The target is a type II toxin-antitoxin system VapC family toxin from Rhizobium.

Target sequence: MYLLDTNVLSEFRRLTLRRGSKSVQAWAESVSSKSLYLSSITIFEIEVGIQSLEAKDPTGAENIRQWLQNHVLREFGPRILPFDVEEALVCARLSADRTRPFRDMQIAATAMHAGFSLVTRNIKDFEGLPVPLLNPFDISI

Starting minibinder sequence: SEKEKIEKRIKELEKRLKELEEIYKEVKKKLEELIKKGGETAMEFFLSMGAENLEYNMKNVEKQIKELKELL

The predicted pose of the binder on its target:
């Protein structure tokens, strides 16, 4: 089971627009759709990005909003993991002596609590954490 | 002129619509090929979502073109 970070989810949107990584495409053809999960923190990050973009590119913001509301939320449904008390306790233990961004720590804690691999391009952001990592942009054949 | 600005905008939207239609055909073709292989892969899942989003975007662009043409 795989928890996708926000950048990996965004890459799948780019793939449908002819702009995606062939490595990510090959990985996506090798795994079940039912094995993919999101954090509620990823939903938060996407919505913040939409709000940020609104003034600069209202058409682009609306396009991403329709993708989020009509497709991501609907199709992932129960595979969007909450960040609740148990995830918060795990996150606090991971963050005791570290200065990593809170959202990264929240996503890592969500993956750890669920027993999932964290799928990310930015392996170095999570190095040293007791969570399995997978970089679909750099998969050896 | 105002009319020239509207006509330029229509032409831009028609170019965008044609591009979206070409991408949509490619996405549908790829999706059909993956379905024939009998897989329920992550790629099929995202292509299906992408195809539906493209349909929405194409309809929205078509509506914008129609509305601008009514101003001429």
């Amino acid at each position: 089971m795989y928890l996708l970070d926000t950048n990996v989810l965004s890459e799948f949107r780019r793939l449908t627009l002819r702009r995606g990584s062939k490595s990510v495409q090959a990985w996506a053809e090798s795994v079940s759709s039912k094995s993919l999960y999101l954090s509620s923190i990823t939903i938060f990050e996407i919505e913040v990005g939409i709000q940020s973009l609104e003034a600069k590119d209202p058409t682009g913001a609306e396009n991403i909003r329709q993708w989020l509301q009509n497709h991501v939320l609907r199709e992932f449904g129960p595979r969007i993991l909450p960040f609740d008390v148990e995830e918060a306790l795990v996150c606090a233990r991971l963050s005791a002596d570290r200065t990593r961004p809170f959202r990264d720590m929240q996503i890592a804690a969500t993956a750890m609590h669920a027993g999932f691999s964290l799928v990310t391009r930015n392996i170095k952001d999570f190095e040293g954490l007791p969570v399995p990592l997978l970089n679909p942009f750099d998969i050896s054949i | 002129s105002e009319k020239e600005k509207i006509e330029k905008r229509i032409k831009e939207l028609e170019k965008r619509l044609k591009e979206l239609e070409e991408i949509y055909k490619e996405v549908k073709k790829k999706l059909e090929e993956l379905i024939k292989k009998g897989g329920e892969t992550a790629m099929e899942f995202f292509l299906s979502m992408g195809a539906e989003n493209l349909e929405y975007n194409m309809k929205n662009v078509e509506k914008q073109i129609k509305e601008l043409k009514e101003l001429l």

All structures and binding outcomes here are computed predictions, not measurements.

## Step 1: F45M and Y56F

The binder is changed by F45M and Y56F, and predicted binding improves. Both sit in helix 2. M45 lies against target S33, E75 and F76, as the phenylalanine did, and its flexible chain may fit them better. F56, lacking the tyrosine hydroxyl, keeps target Q66 and adds E62. Binder N53 also gains a hydrogen bond to the backbone of target N63. This step cannot divide the credit, and both edits enter the reference, the best design so far.

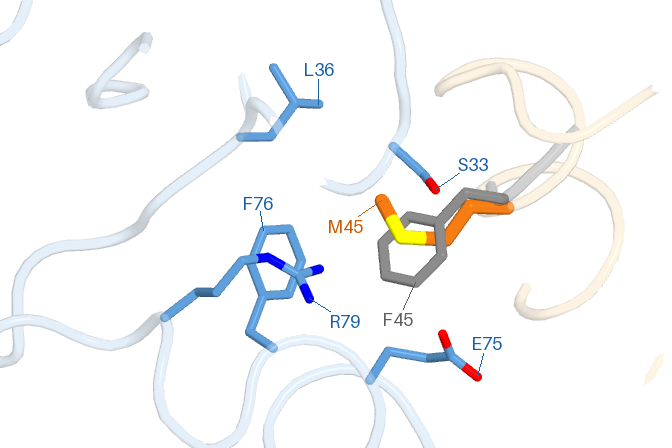
F45M beside target S33, E75 and F76, with the old side chain gray, the new one orange and target residues blue. Throughout, dashed lines are the polar contacts of just the one model drawn; the text follows the consensus of the predictions, so the two can differ.

## Step 2: V27N and L47W

Together, V27N and L47W are favorable for predicted binding. In helix 1, V27 only rested against target T16, whereas the amide of N27 also hydrogen-bonds to its backbone. In helix 2, L47 grazed T16, whereas the larger W47 covers target L15 and T16. Binder E22 gains a salt bridge with target R18, while binder K30 loses its bridge to target E29. Either edit could account for the gain, and both join the reference.

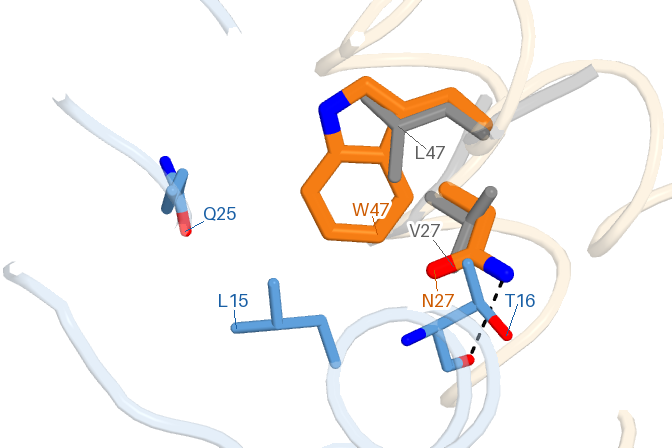
L47W and V27N with target L15, T16 and Q25.

## Step 3: E22M and T41Y

Once E22M and T41Y are in the sequence, predicted affinity is far lower. E22M removes a helix 1 charge that paired with target R18, and T41Y puts a large ring in the loop, where threonine lay against target E29. The variant cannot be placed reliably on the target, so lost attraction and crowding are only possible explanations. Neither edit is kept.

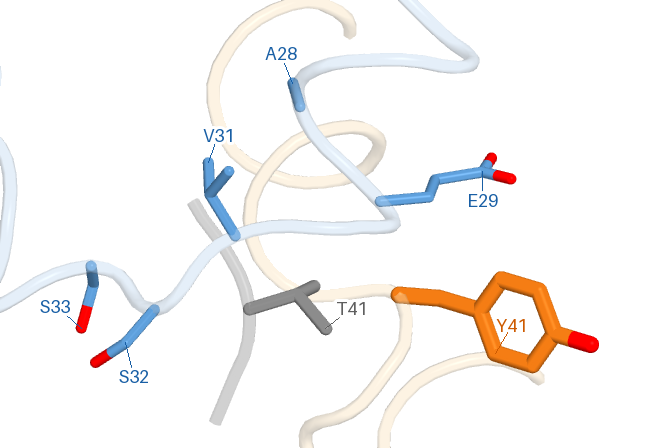
T41Y, overlaid on the reference pose, near target A28, E29 and S33.

## Step 4: E26Q and L34I

Here the binder carries E26Q and L34I, and is predicted to underperform the reference. Q26 still hydrogen-bonds to target R18, but a neutral amide cannot replace the glutamate's salt bridge, and the bridge from binder E22 goes too. Further along helix 1, I34 loses the leucine's contact with target E29. Either loss could matter, and the reference stands.

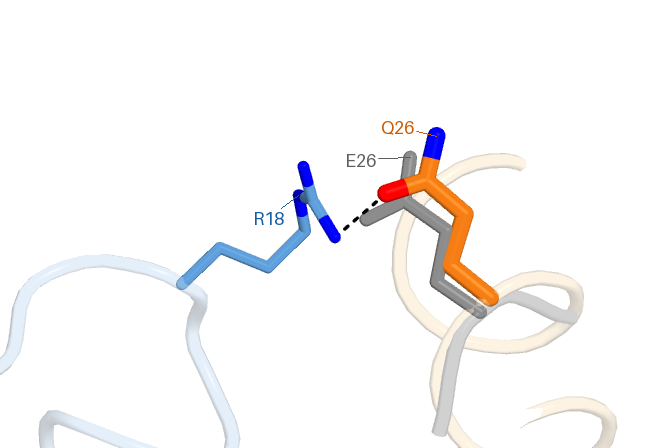
E26Q beside target R18.

## Step 5: E26P and E40F

The edits E26P and E40F bring a large drop in modelled binding. P26 hardly reaches target R18, which loses its salt bridges to binder positions 22 and 26. Proline may also distort helix 1. In the loop, F40 retains the main-chain hydrogen bond with target S33, so the proline is the likelier cause, though it is not tested alone. Both edits are dropped.

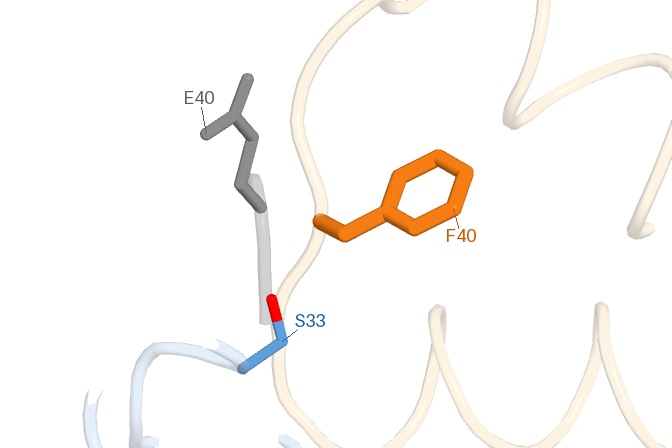
E40F beside target S33.

## Step 6: L54K and F56L

L54K with F56L is strongly unfavorable for predicted binding. In helix 2, L54 made a hydrophobic contact with target L17 that the charged lysine nearly abandons. F56 spread across target E62, N63 and Q66, while the smaller leucine reaches only Q66. Binder N53 also loses hydrogen bonds to target N63 and Q66. The patch appears to loosen, and the reference is retained.

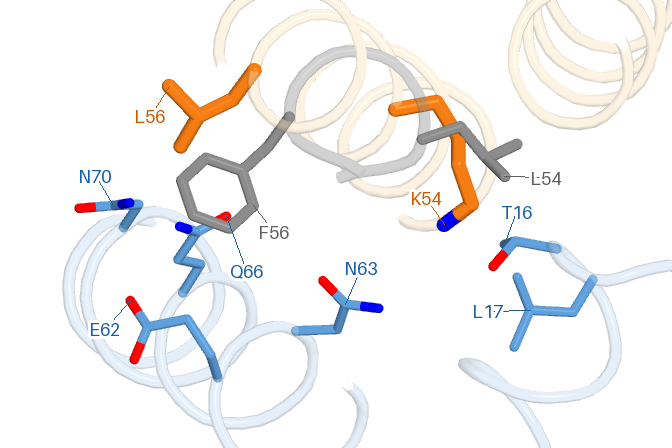
F56L and L54K with target L17, E62, N63 and Q66.

## Step 7: I23T and A42E

With I23T and A42E in place, expected affinity is much lower. I23 in helix 1 lay against target L17 and R18. A42, at the start of helix 2, nestled against target A28 and L36, with main-chain hydrogen bonds to A28 and V31. No dependable complex emerges for the variant. Plausibly threonine offers too little nonpolar surface, or glutamate forces a charge into a tight site. Neither carries forward.

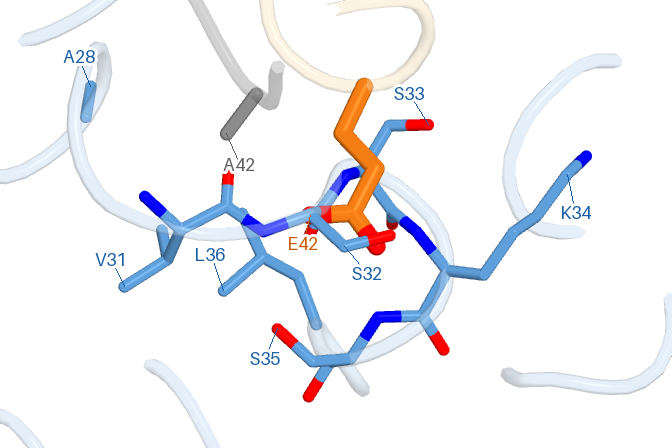
A42E, overlaid on the reference pose, among target A28, V31 and L36.

## Step 8: N57M

The binder carrying N57M outperforms the reference in predicted binding. N57, in helix 2, hydrogen-bonded to target N63. Methionine gives up that bond, stays against N63 and extends to target L17, which binder I23 and L54 already touch. Enlarging this hydrophobic cluster seems to be worth more than the polar bond. N57M becomes part of the reference.

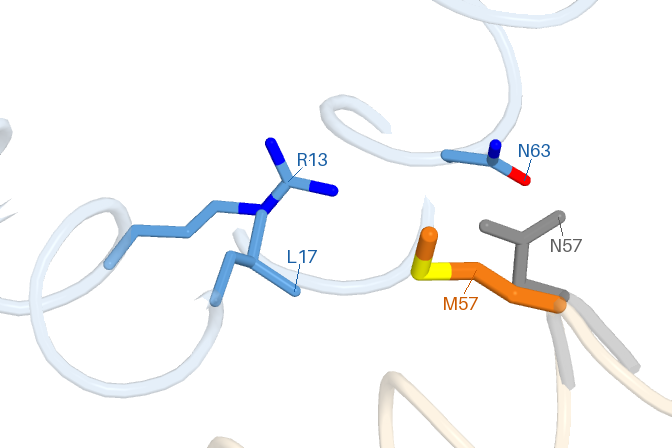
N57M with target R13, L17 and N63.

## Step 9: M45L and N53H

The binder is changed by M45L and N53H, and predicted binding is impaired. L45 touches the same target residues as methionine. N53, midway along helix 2, hydrogen-bonded to target R13, Q66 and the backbone of N63. The bulkier histidine keeps the bonds to R13 and Q66 but loses the backbone one, and binder E52 loses its bond to target H71. A disturbed polar network may be responsible, although leucine could contribute. The reference stays.

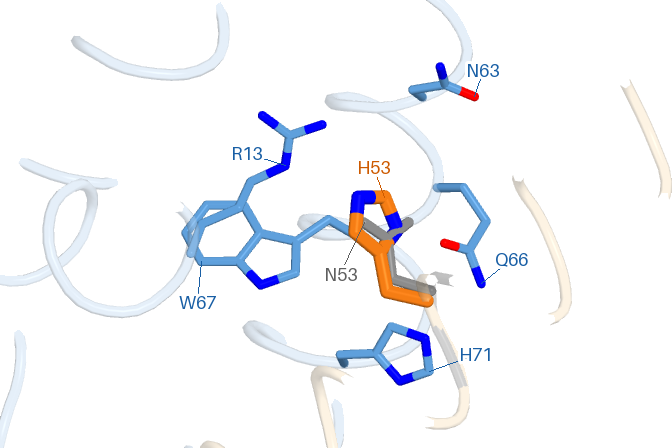
N53H among target R13, N63, Q66 and W67.

## Step 10: N27L and N53R

N27L and N53R are together highly unfavorable for modelled binding. The leucine side chain cannot hydrogen-bond to the backbone of target T16 as asparagine did. R53 still lies against target W67, but loses the hydrogen bonds of N53 and brings a positive charge near target R13. Repulsion probably adds to the cost of the missing bonds. Both edits are discarded.

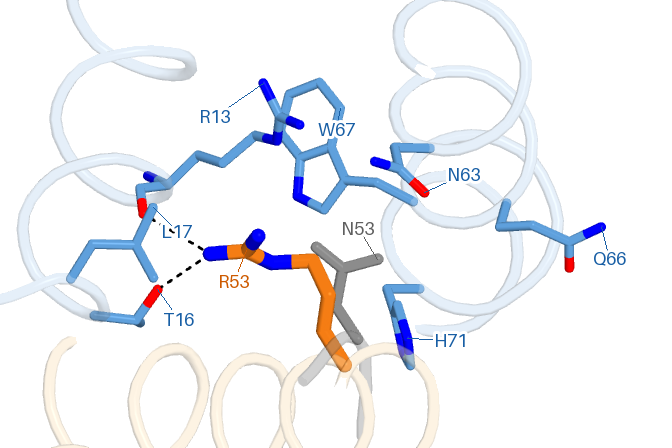
N53R among target R13, N63, Q66 and W67.

## Step 11: N60K

Once N60K is in the sequence, predicted affinity is about the same. N60, late in helix 2, only brushed target E62 and N63. Lysine forms a salt bridge with E62 and a hydrogen bond to N63. These bring no clear benefit, perhaps because ordering and desolvating a lysine offsets them. The reference keeps N60.

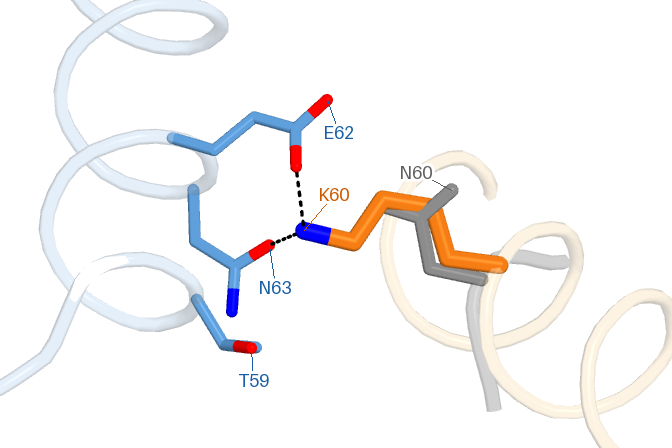
N60K with target T59, E62 and N63.

## Step 12: M45I and E52I

Carrying M45I and E52I, the binder roughly matches the reference in computed binding. I45 keeps target S33 and E75 but no longer reaches F76. I52 rests on target H71 without the glutamate's hydrogen bond, while binder W47 picks up target Q25. The losses may be minor or compensated, and neither edit is adopted.

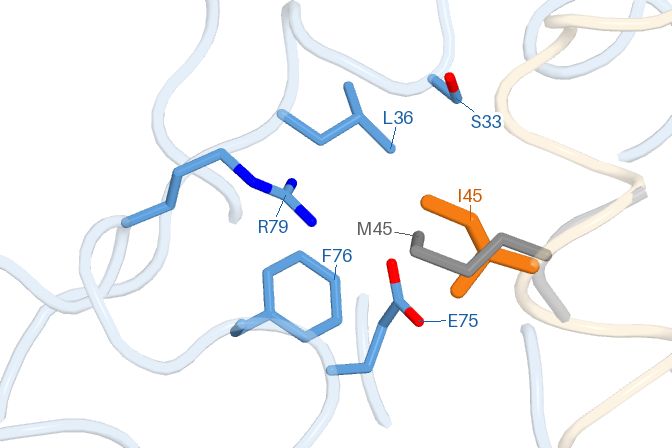
M45I near target S33, E75 and F76.

## Step 13: M45F

The edit M45F restores the starting residue, and predicted binding weakens. Both side chains touch target S33, E75 and F76, so the partners alone do not explain it, although binder M43 loses contact with target F12. The rigid ring may shift how helix 2 sits. This single edit suggests that methionine contributed in step 1, and M45 stays.

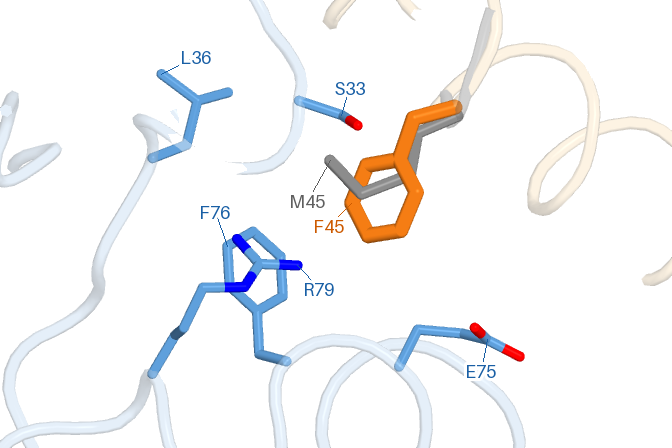
M45F near target S33, E75 and F76.

## Step 14: E22L and N60Q

E22L with N60Q is about neutral for predicted binding. L22 gives up the salt bridge with target R18, while the longer amide of Q60 reaches a hydrogen bond with target E62. Binder Q64 also bonds to target T59. Either the changes cancel or the bridge from position 22 matters little. The reference is unchanged.

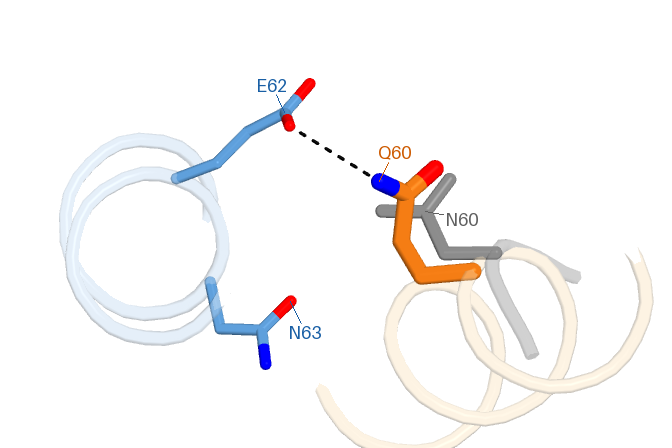
N60Q beside target E62 and N63.

## Step 15: V61T

With V61T in place, expected affinity is essentially unchanged. Neither valine nor the similarly shaped threonine makes lasting contact with the target from this helix 2 position. A hydrogen bond from binder Q64 to target T59 appears again, without evident benefit. The edit is not kept.

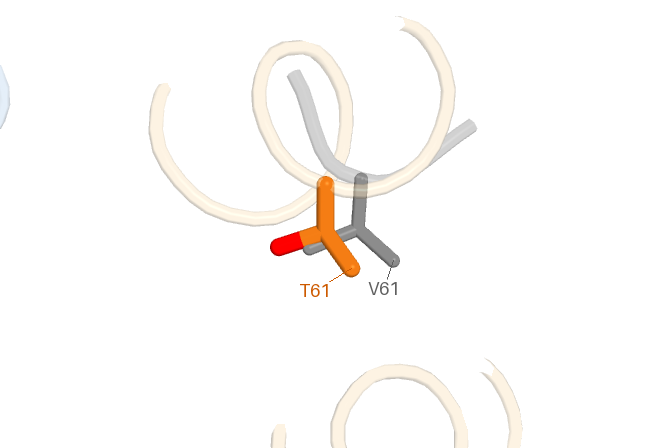
V61T, with no target residue near enough to be drawn.

## Step 16: Q64M

The binder carrying Q64M is predicted to bind about as well as the reference. Glutamine only skimmed target T59, and methionine finds no steady partner, so this end of helix 2 seems to lie outside the useful interface. Q64 remains.

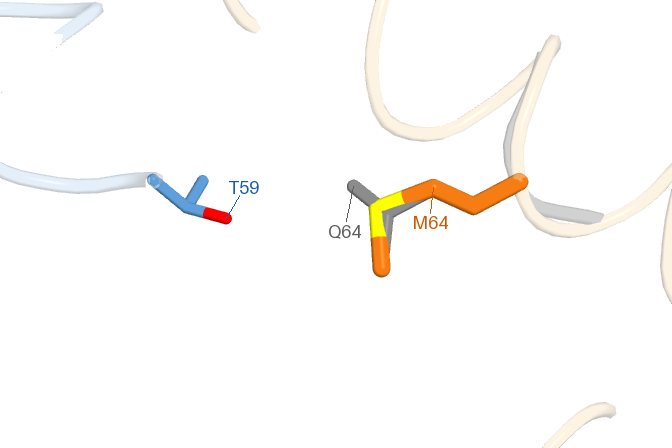
Q64M near target T59.

## Step 17: A42L and N53R

The binder is changed by A42L and N53R, and modelled binding falls sharply. L42 keeps the alanine's contacts and adds target F12, W27 and S33, but binder F46 loses target L36, which may signal crowding. R53 again trades hydrogen bonds for a position near the like charge of target R13. Arginine is common to this result and step 10, making it the stronger suspect, but neither edit is isolated. Both are dropped.

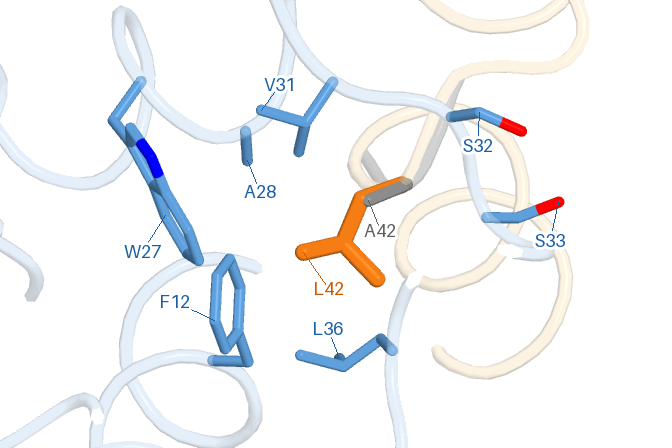
A42L among target F12, W27, A28, V31 and L36.

## Step 18: E52F and N60D

E52F and N60D are jointly very unfavorable for predicted binding. F52 lies against target H71 without a hydrogen bond, and D60 only grazes target T59. I52 lost the same bond in step 12 with no net penalty, so the contacts do not explain so large a drop. The ring's bulk, or an aspartate near the acidic target E62, may be at fault. The reference holds.

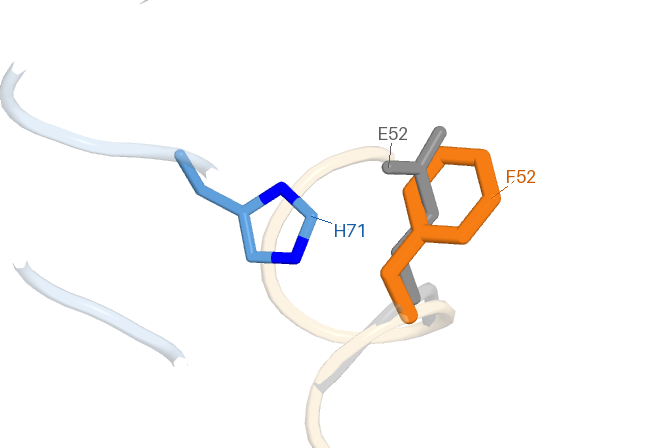
E52F beside target H71.

## Step 19: I23P and F56M

Once I23P and F56M are in the sequence, predicted affinity is lower. P23 keeps target R18 but loses L17, and may strain helix 1. M56 keeps target Q66 but exchanges E62 and N63 for N70. Binder E52 and N53 also lose their hydrogen bonds to target H71 and R13, respectively. Either edit could unsettle the fit, and neither is kept.

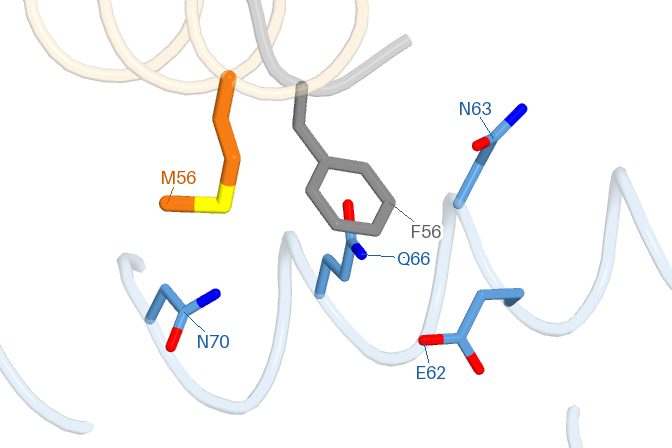
F56M with target E62, N63, Q66 and N70.

## What this target wants from a binder

The best design is the reference from step 8, carrying V27N, F45M, L47W, Y56F and N57M. It is predicted to bind far better than the start.

Final sequence: SEKEKIEKRIKELEKRLKELEEIYKENKKKLEELIKKGGETAMEMFWSMGAENLEFMMKNVEKQIKELKELL

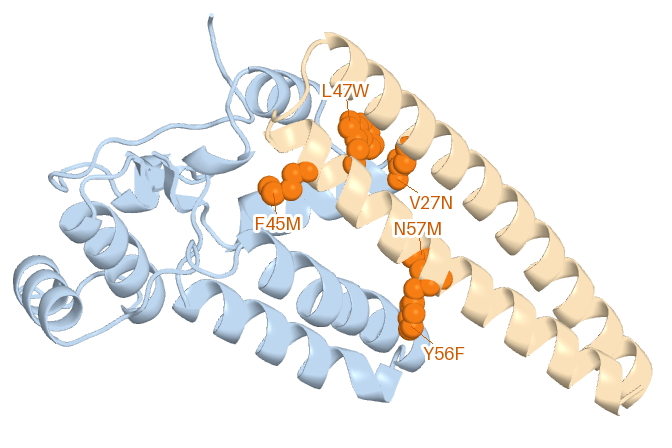
The final complex, with the target pale blue, the binder pale orange and side chains that differ from the start as orange spheres.

The predictions favor a largely hydrophobic face on helix 2. Binder A42 and M43 hold target A28 through the main chain, F46 meets target L9, F12, L36 and F76, and M49 covers target H71, V72 and E75. M43, F46 and M49 are never edited, so their importance is inferred from structure. Single edits support methionine over phenylalanine at 45, and over asparagine at 57, where it joins binder I23 and L54 around target L17. The aromatic W47 and F56 have support only from paired edits.

The predictions also favor well-placed polar groups: asparagine at 27 for the backbone of target T16, asparagine at 53 for target R13, N63 and Q66, and negative charge facing target R18, apparently more at 26 than at 22. The edits tried at 60, 61 and 64 offer no predicted gain.

The designs that fare poorly suggest avoiding positive charge near target R13, proline in helix 1, charge at binder positions 42 and 54, and loss of the ring at 56. Added bulk at 41 or 42, and F52 combined with D60, also call for caution. Each of these warnings rests on edits made in pairs.